A methionine on one of the target's strands sits in the middle of this binding site, its long, flexible side chain offering a greasy surface. The target is an iron-sulfur cluster assembly accessory protein from a Gammaproteobacteria bacterium, possibly just one domain of it. The binder is a nanobody, numbered sequentially along its chain, with binding loops CDR1, CDR2 and CDR3.

Target: MSSSSQPITLTESAARQVAESAAQADIKDTALRFAVEKLDSGQFRYAMGFDDVNNESDLRYQSQGIDIVVAPDSIDLLDGTVMDYVELDNGEKQFVFLNPNDPNYSPASSS

Starting nanobody: DVQLVESGGGLVQPGGSLRLSCAASGRTGIFLTDGWFRQAPGKAREFVVAINLLGVTYDAVSLEGRFTISRDNAKNTVYLQINSLRPEDTAVYYCASSVRRRTLTSEDEEDYDYWGQGTLVTVSS

Backbone model:
Amino acid sequence: MSSSSQPITLTESAARQVAESAAQADIKDTALRFAVEKLDSGQFRYAMGFDDVNNESDLRYQSQGIDIVVAPDSIDLLDGTVMDYVELDNGEKQFVFLNPNDPNYSPASSS
Amino acid sequence: DVQLVESGGGLVQPGGSLRLSCAASGRTGIFLTDGWFRQAPGKAREFVVAINLLGVTYDAVSLEGRFTISRDNAKNTVYLQINSLRPEDTAVYYCASSVRRRTLTSEDEEDYDYWGQGTLVTVSS
Repeated sequence: MSSSSQPITLTESAARQVAESAAQADIKDTALRFAVEKLDSGQFRYAMGFDDVNNESDLRYQSQGIDIVVAPDSIDLLDGTVMDYVELDNGEKQFVFLNPNDPNYSPASSS
Repeated sequence: DVQLVESGGGLVQPGGSLRLSCAASGRTGIFLTDGWFRQAPGKAREFVVAINLLGVTYDAVSLEGRFTISRDNAKNTVYLQINSLRPEDTAVYYCASSVRRRTLTSEDEEDYDYWGQGTLVTVSS
């Protein structure tokens, strides 16, 4: 409901890592673009990167102080997604997409 | 002055694996995306896989996940792991880097600013 105008949100951990990466690369006035593609297999392919493209139809908002950009085609596929920055079992840290629309990520994927 | 140098190419058997390296020097600016492309004989150069400064990877769908990119920032080196090699994977493999902020469709070679000389991978038939 409240996330329909903000299809993807960041945890504080994810936002901190995004800001840190931008600062290390000396990137200013940064917007973070998200996209997702549903492949013919049904698998979701996520992409995320800093954005310098201006499209009037893009959805723009802030999450945790980070400017977010989502192309119209990705809004429905991303709806309800939380991006987190977590430590894996092997000790490496990475961004993860907690997306209820993605069958590979749902705890109840066996439905 | 940025230079990218690929290494690790060679002759491999079908079903085998190979790891390519791309060493960068002179990298003092902002690089937003590092990627791998390949060019088979008589074909256009095509996108293989990329990684951005946030560590997010994306690959060409037609390659069925057999190509994995990784990066070691301490060595300023990008790697391409190629598994389950097939004769159609025979190509010159190029690494490339972009200093531009781009949309998530940075599969176009025109979005990359720096290119290596390429390393040949030959998969015997």

Every structure and binding effect here comes from computation, not from experiment. Each mutant is made from the best design so far and compared with it.

## Mutant 1

Problem: What does Leu54Pro do in the binder's CDR2?

Solution: It ranks far worse. Leu54 nestles against the target's Met48, Phe50 and Phe95, while the mutant cannot be placed reliably. Proline probably lacks the reach for this hydrophobic patch and may distort the loop.

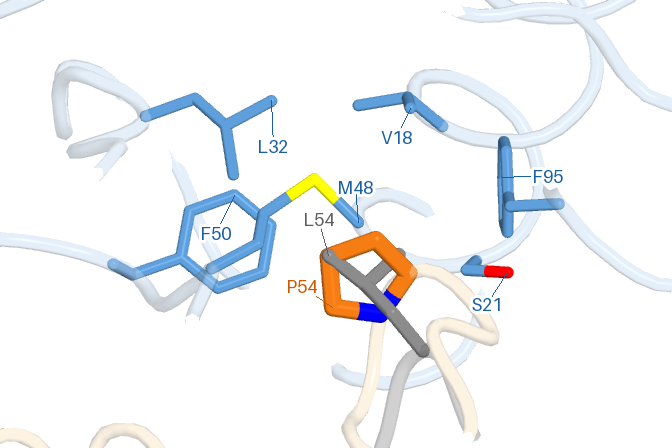
Leu54Pro near the target's Met48, Phe50 and Phe95, with the old side chain gray, the new one orange and target residues blue. In every panel, a dashed line is a polar contact in that particular model; the text counts only contacts that most of the models share.

## Mutant 2

Problem: How do Leu32Ala in CDR1, Val56Ile in CDR2 and Arg100Ile in CDR3 fare together?

Solution: Binding is predicted to weaken. Originally, Val56 rests on the target's Met48, Arg100 grazes its Asp52, and the binder's Leu32 has no lasting contact. The mutant's position is uncertain, and no single swap can be blamed.

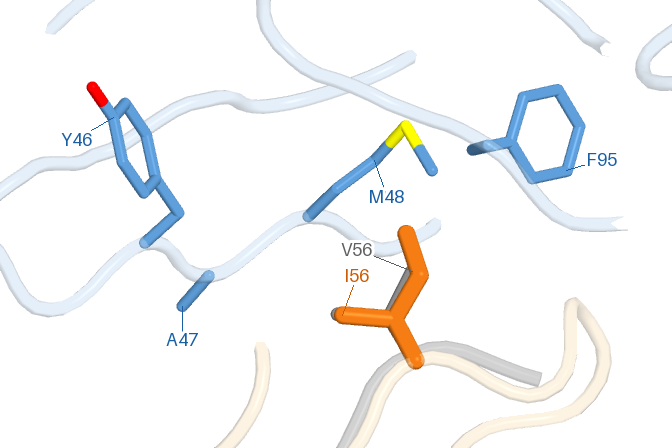
Val56Ile, overlaid on the earlier pose, near the target's Met48.

## Mutant 3

Problem: What about Asn52Asp in CDR2, with Arg101Lys and Arg102Tyr in CDR3?

Solution: This mutant ranks worse. Asn52 had hydrogen-bonded to the target's Met48 backbone, and Arg101 to its Lys28 and Asp52, which Arg102 only brushed. With no dependable model of the new complex, the cause stays open.

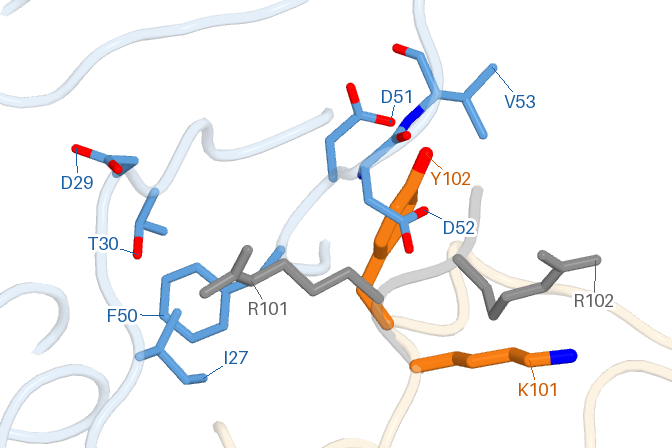
Arg102Tyr and Arg101Lys, overlaid on the earlier pose, near the target's Asp51 and Asp52.

## Mutant 4

Problem: How does Tyr58Arg play out in CDR2?

Solution: It is predicted to bind more tightly and is carried forward. The tyrosine had no consistent partner, whereas arginine forms a salt bridge with the target's Glu37 and lies against its Arg45. These gains apparently outweigh bringing two positive charges together.

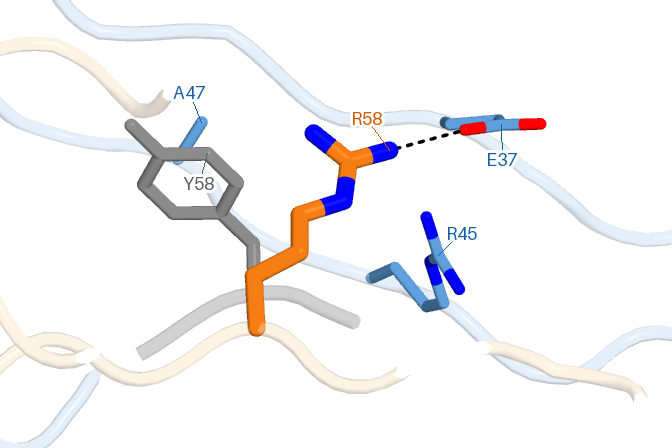
Tyr58Arg with the target's Glu37, Arg45 and Ala47.

## Mutant 5

Problem: What happens with Leu32Pro in CDR1, plus Asn52Glu and Leu53Ile in CDR2?

Solution: We expect a much weaker binder. Glu52 merely grazes the target's Met48, losing asparagine's hydrogen bond. Ile53 keeps the target's Phe50 but loses its Ser21, and Pro32 gives up faint contacts with its Ala25 and Ile27. Any of these could contribute.

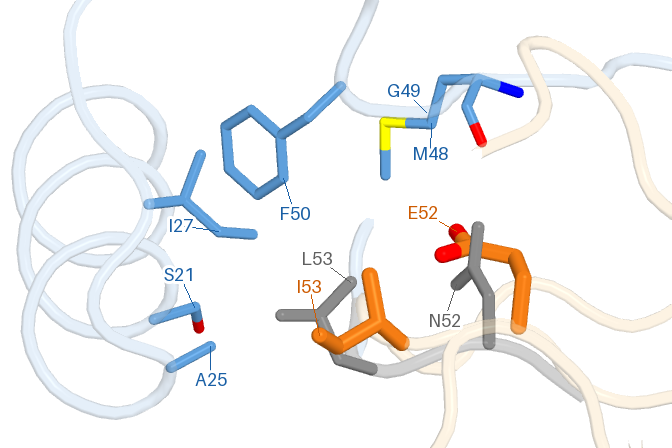
Leu53Ile and Asn52Glu near the target's Ser21, Met48 and Phe50.

## Mutant 6

Problem: And Asn52Ile on its own?

Solution: The ranking falls sharply. Isoleucine leans on the target's Met48, but its side chain cannot hydrogen-bond to that residue's backbone as asparagine does. Hydrophobic contact seems a poor substitute here.

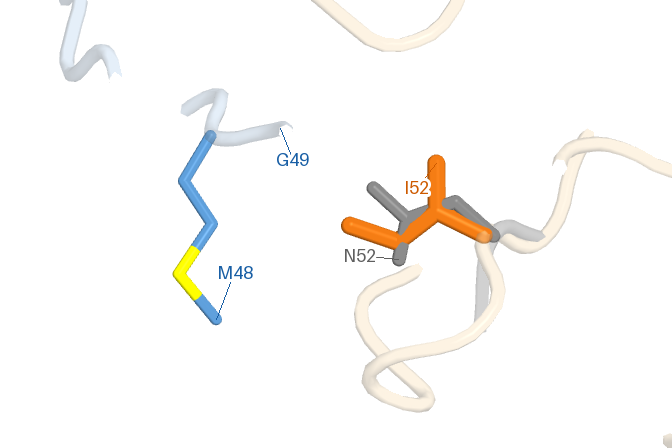
Asn52Ile beside the target's Met48 and Gly49.

## Mutant 7

Problem: What comes of Val56Phe in CDR2, with Arg101Lys and Leu104Ile in CDR3?

Solution: The trio is expected to make a stronger binder, and all three stay. Phe56 extends valine's contact with the target's Met48 to Tyr46, Ala47 and Phe97.

Lys101 keeps arginine's hydrogen bond to the target's Asp26 backbone, adding a salt bridge to that residue and packing against Ile27. Ile104 retains the target's Arg33, Ala47 and Met48, gains Gly49, and pairs backbone to backbone with Phe50. The credit cannot be divided.

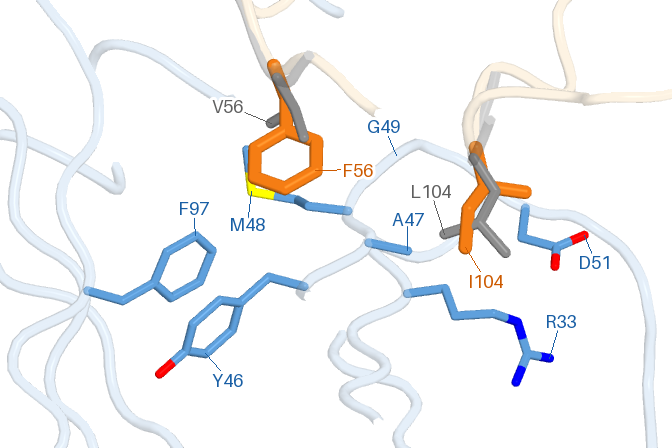
Leu104Ile and Val56Phe with the target's Arg33, Tyr46, Met48 and Phe97.

## Mutant 8

Problem: Does Ser106Ile in CDR3 matter?

Solution: It ranks better and joins the best design so far. Neither side chain touches the target consistently, and the binder's Phe56 even loses the target's Phe97. The contacts do not explain this gain.

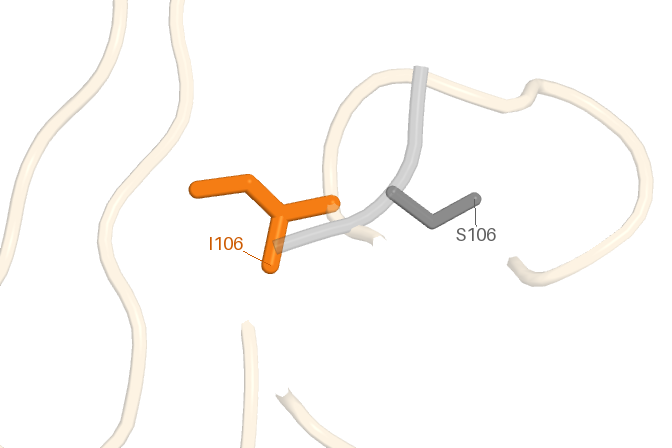
Ser106Ile, with no target residue close enough to draw.

## Mutant 9

Problem: What follows from Arg102Trp in CDR3?

Solution: Predicted binding is far weaker. Arginine lies against the target's Asp51 and Val53 and forms a salt bridge with the aspartate, while neutral tryptophan only skims Phe50 and Asp51. The neighboring binder residue Lys101 also loses its bonds to the target's Asp26, suggesting that the loop shifts.

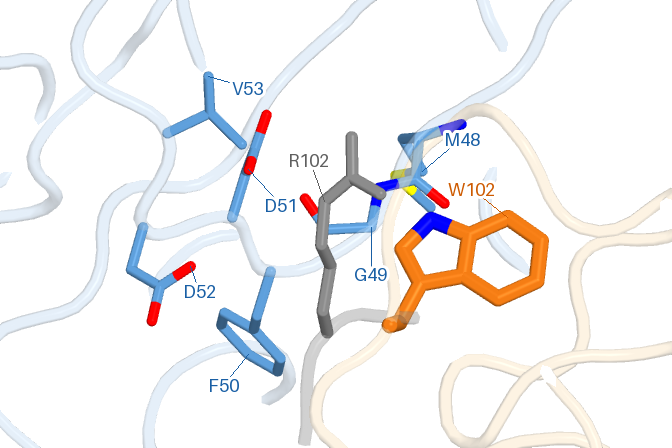
Arg102Trp near the target's Phe50, Asp51 and Val53.

## Mutant 10

Problem: What if Leu54Lys accompanies Arg102Trp?

Solution: This pair also ranks far worse. It removes both the leucine on the target's hydrophobic patch and the arginine paired with its Asp51, and no clear binding pose emerges. Tryptophan already does badly alone, so lysine's share is unknown.

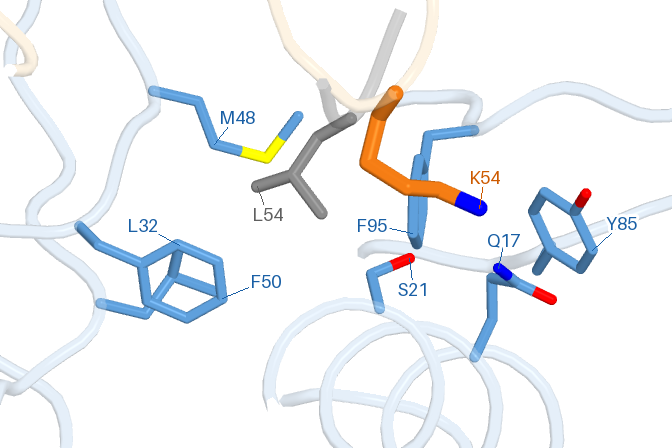
Leu54Lys, overlaid on the earlier pose, near the target's Met48, Phe50 and Phe95.

## Mutant 11

Problem: How does Phe56Ser fare in CDR2?

Solution: The ranking is essentially unchanged, so Phe56 stays. Serine gives up the ring's packing on the target's Tyr46 and Ala47, but still touches Met48 and hydrogen-bonds to its backbone. Elsewhere, the binder's Arg58 regains the target's Glu37, while several contacts with its Arg45 and Tyr46 disappear. The gains and losses seem to cancel.

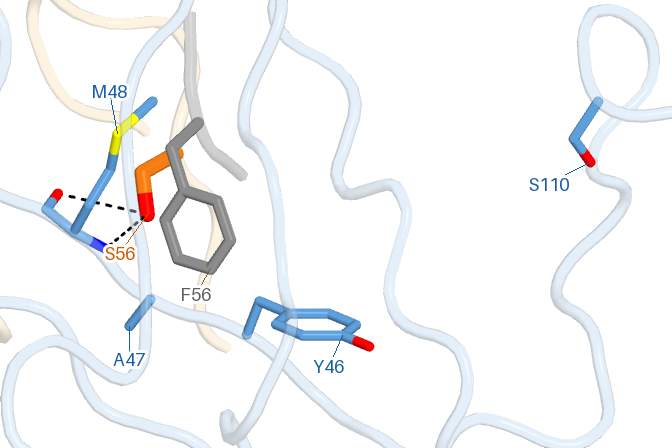
Phe56Ser with the target's Tyr46, Ala47 and Met48.

## Mutant 12

Problem: What is the effect of Asn52Tyr?

Solution: It is predicted to bind much more weakly. Tyrosine rests on the target's Ala47 and Met48 without asparagine's backbone hydrogen bond, and the binder's Leu54 slips off the target's Phe50. As with isoleucine, losing that bond is a likely cause.

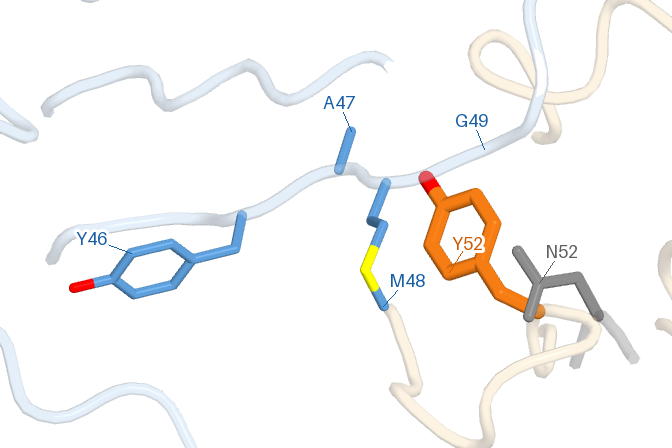
Asn52Tyr beside the target's Ala47 and Met48.

## Mutant 13

Problem: How about Phe56Tyr in CDR2 with Thr103Tyr in CDR3?

Solution: The mutant ranks far worse. Tyr56 gains a hydrogen bond to the target's Tyr46 backbone, while Tyr103 bonds to its Ala35 backbone and lies against Arg33, Ala47 and Met48.

However, threonine's side-chain bond to the target's Phe50 backbone disappears, as do the binder's Lys101 bonds to the target's Asp26. The new contacts may come at the cost of CDR3's fit, though neither swap is tested alone.

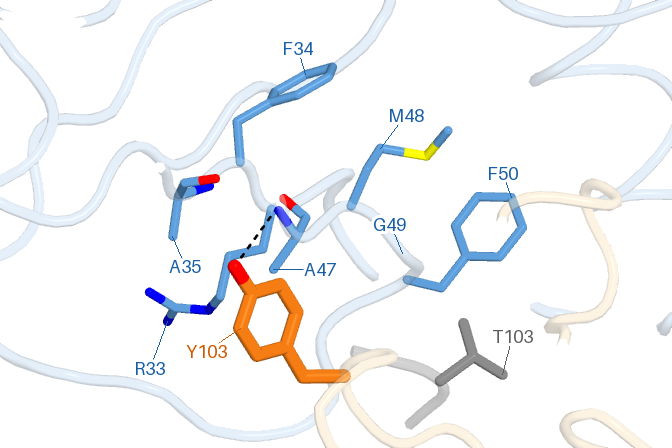
Thr103Tyr near the target's Arg33, Ala35, Met48 and Phe50.

## Mutant 14

Problem: What does Leu54Asp do?

Solution: A far weaker binder is expected, and the model settles on no reliable arrangement. Like proline, aspartate probably cannot reproduce leucine's fit against the target's Met48, Phe50 and Phe95, and burying its charge would be costly.

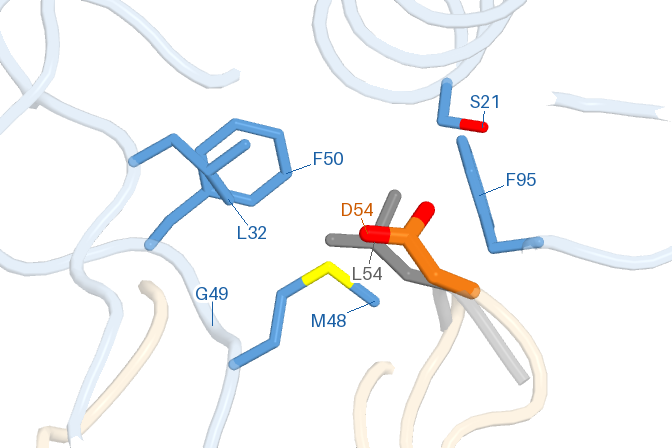
Leu54Asp, overlaid on the earlier pose, near the target's Met48, Phe50 and Phe95.

## Mutant 15

Problem: What about the adjacent CDR2 swaps Leu53Ile and Leu54Asn?

Solution: Together they rank much worse. Both leucines had pressed against the target's Phe50, and the mutant's placement is unclear. Polar asparagine is a plausible cause, given the other results at position 54, but isoleucine may contribute.

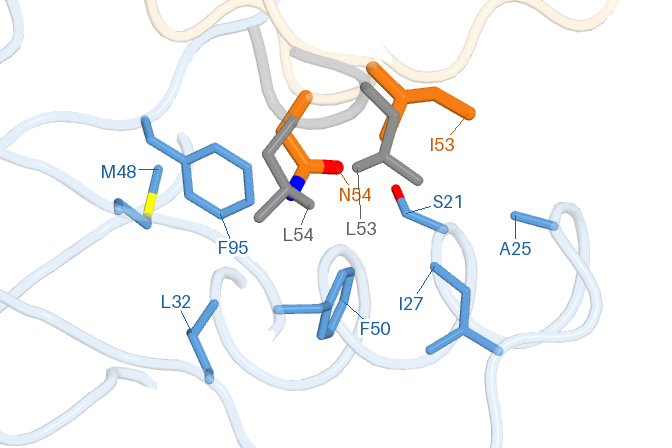
Leu54Asn and Leu53Ile, overlaid on the earlier pose, near the target's Ser21, Phe50 and Phe95.

## Mutant 16

Problem: How does Asp59Val affect CDR2?

Solution: Predicted binding holds about level, and Asp59 is retained. Its backbone hydrogen-bonds to the target's Arg45, whereas valine makes only glancing contact. That bond appears dispensable here.

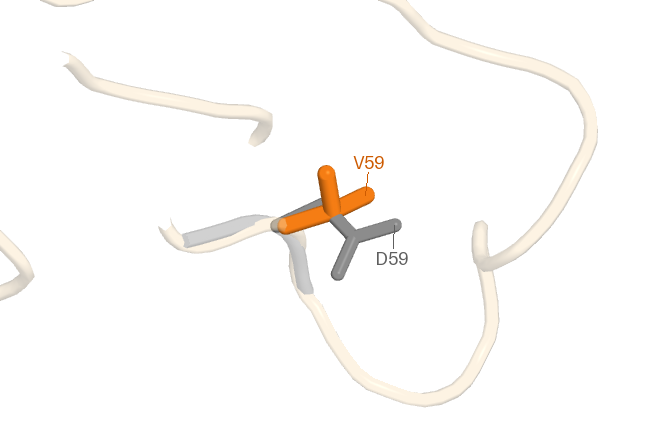
Asp59Val, with no target residue close enough to draw.

## Mutant 17

Problem: What results from Phe56Lys with Asp59Ile?

Solution: The design drops far down the ranking. Phe56 had covered the target's Tyr46, Ala47 and Met48, and Asp59 had bonded to its Arg45, but the mutant cannot be positioned with confidence. Since valine is tolerated at 59, suspicion falls on the lysine, without proof.

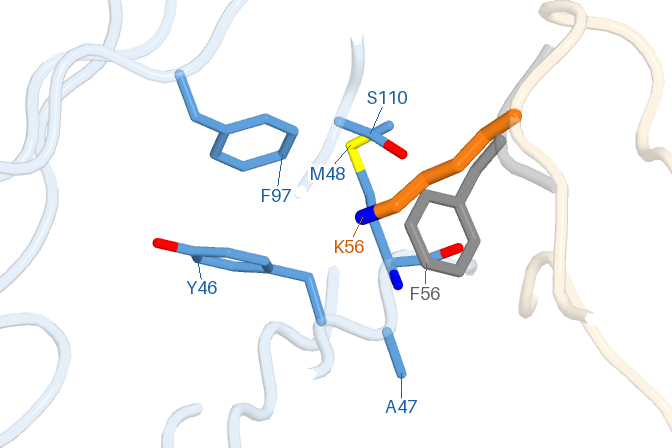
Phe56Lys, overlaid on the earlier pose, near the target's Tyr46, Met48 and Phe97.

## Mutant 18

Problem: How do Asp34Ser in CDR1 and Phe56Asn in CDR2 combine?

Solution: They are predicted to tighten binding, and both are kept. Asn56 preserves packing on the target's Ala47 and Met48 and adds hydrogen bonds to the Tyr46 and Met48 backbones, a natural job for an amide.

The binder's Arg58 loses its bond to the target's Tyr46, but settles on Ala47, away from the like charge of Arg45. Neither residue at binder position 34 holds a target contact, though that swap could help indirectly.

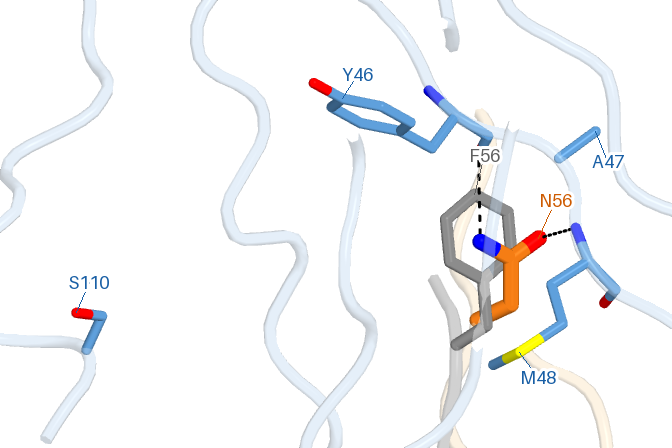
Phe56Asn with the target's Tyr46, Ala47 and Met48.

## Mutant 19

Problem: What does Arg102Lys do in CDR3?

Solution: It ranks worse. Lysine keeps the charge but only brushes the target's Phe50, Asp51 and Asp52, losing the Asp51 salt bridge and Val53 packing. The binder's Lys101 also loses its hydrogen bond to the target's Asp26 backbone. Arginine's reach and flat, charged tip seem to matter.

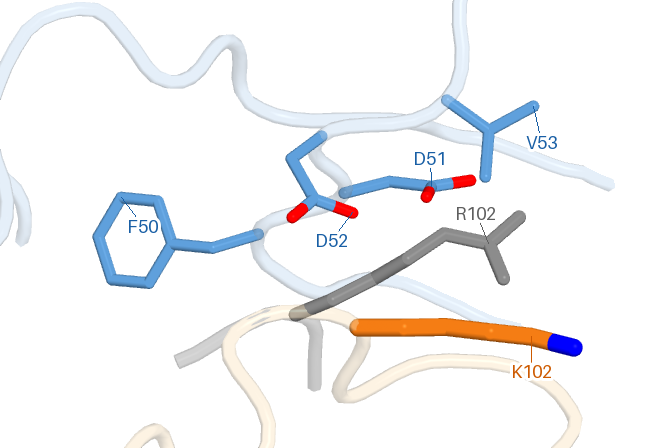
Arg102Lys near the target's Asp51, Asp52 and Val53.

## What this target wants

The best design overall is mutant 18, which ranks far better than the start and has a confidently predicted interface. It carries Asp34Ser, Val56Asn, Tyr58Arg, Arg101Lys, Leu104Ile and Ser106Ile.

Final nanobody: DVQLVESGGGLVQPGGSLRLSCAASGRTGIFLTSGWFRQAPGKAREFVVAINLLGNTRDAVSLEGRFTISRDNAKNTVYLQINSLRPEDTAVYYCASSVRKRTITIEDEEDYDYWGQGTLVTVSS

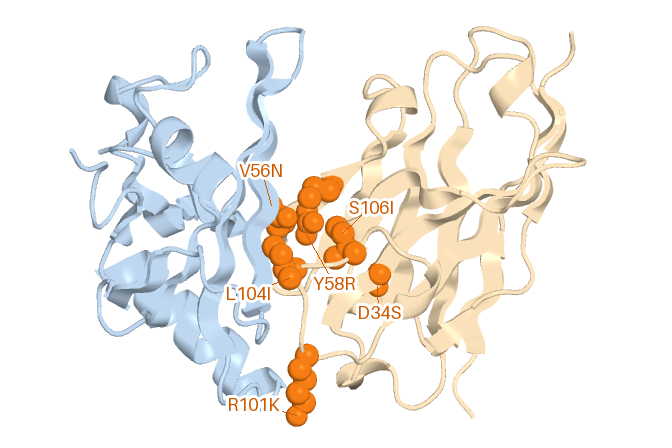
The final complex, with the target pale blue, the binder pale orange and side chains that differ from the start as orange spheres.

In CDR2, the predictions favor leucine at 54 on the target's Met48, Phe50 and Phe95, with Leu53 alongside. They favor Asn52 for its hydrogen bond to the target's Met48 backbone, and arginine over tyrosine at 58. Position 56 accepts either an aromatic ring or a small polar group that bonds to the same strand, with asparagine in the best design. Position 59 tolerates valine.

In CDR3, they favor positive charges facing the target's aspartates: Lys101 at Asp26, and specifically Arg102 at Asp51. The binder's Thr103 and Ile104 pair with the target's Phe50 backbone, and the isoleucine adds hydrophobic packing. Ile106 helps for reasons the contacts do not reveal.

The predictions argue against proline, charged or polar residues at 54, trading the hydrogen bond at 52 for bulk, and replacing Arg102, even with lysine.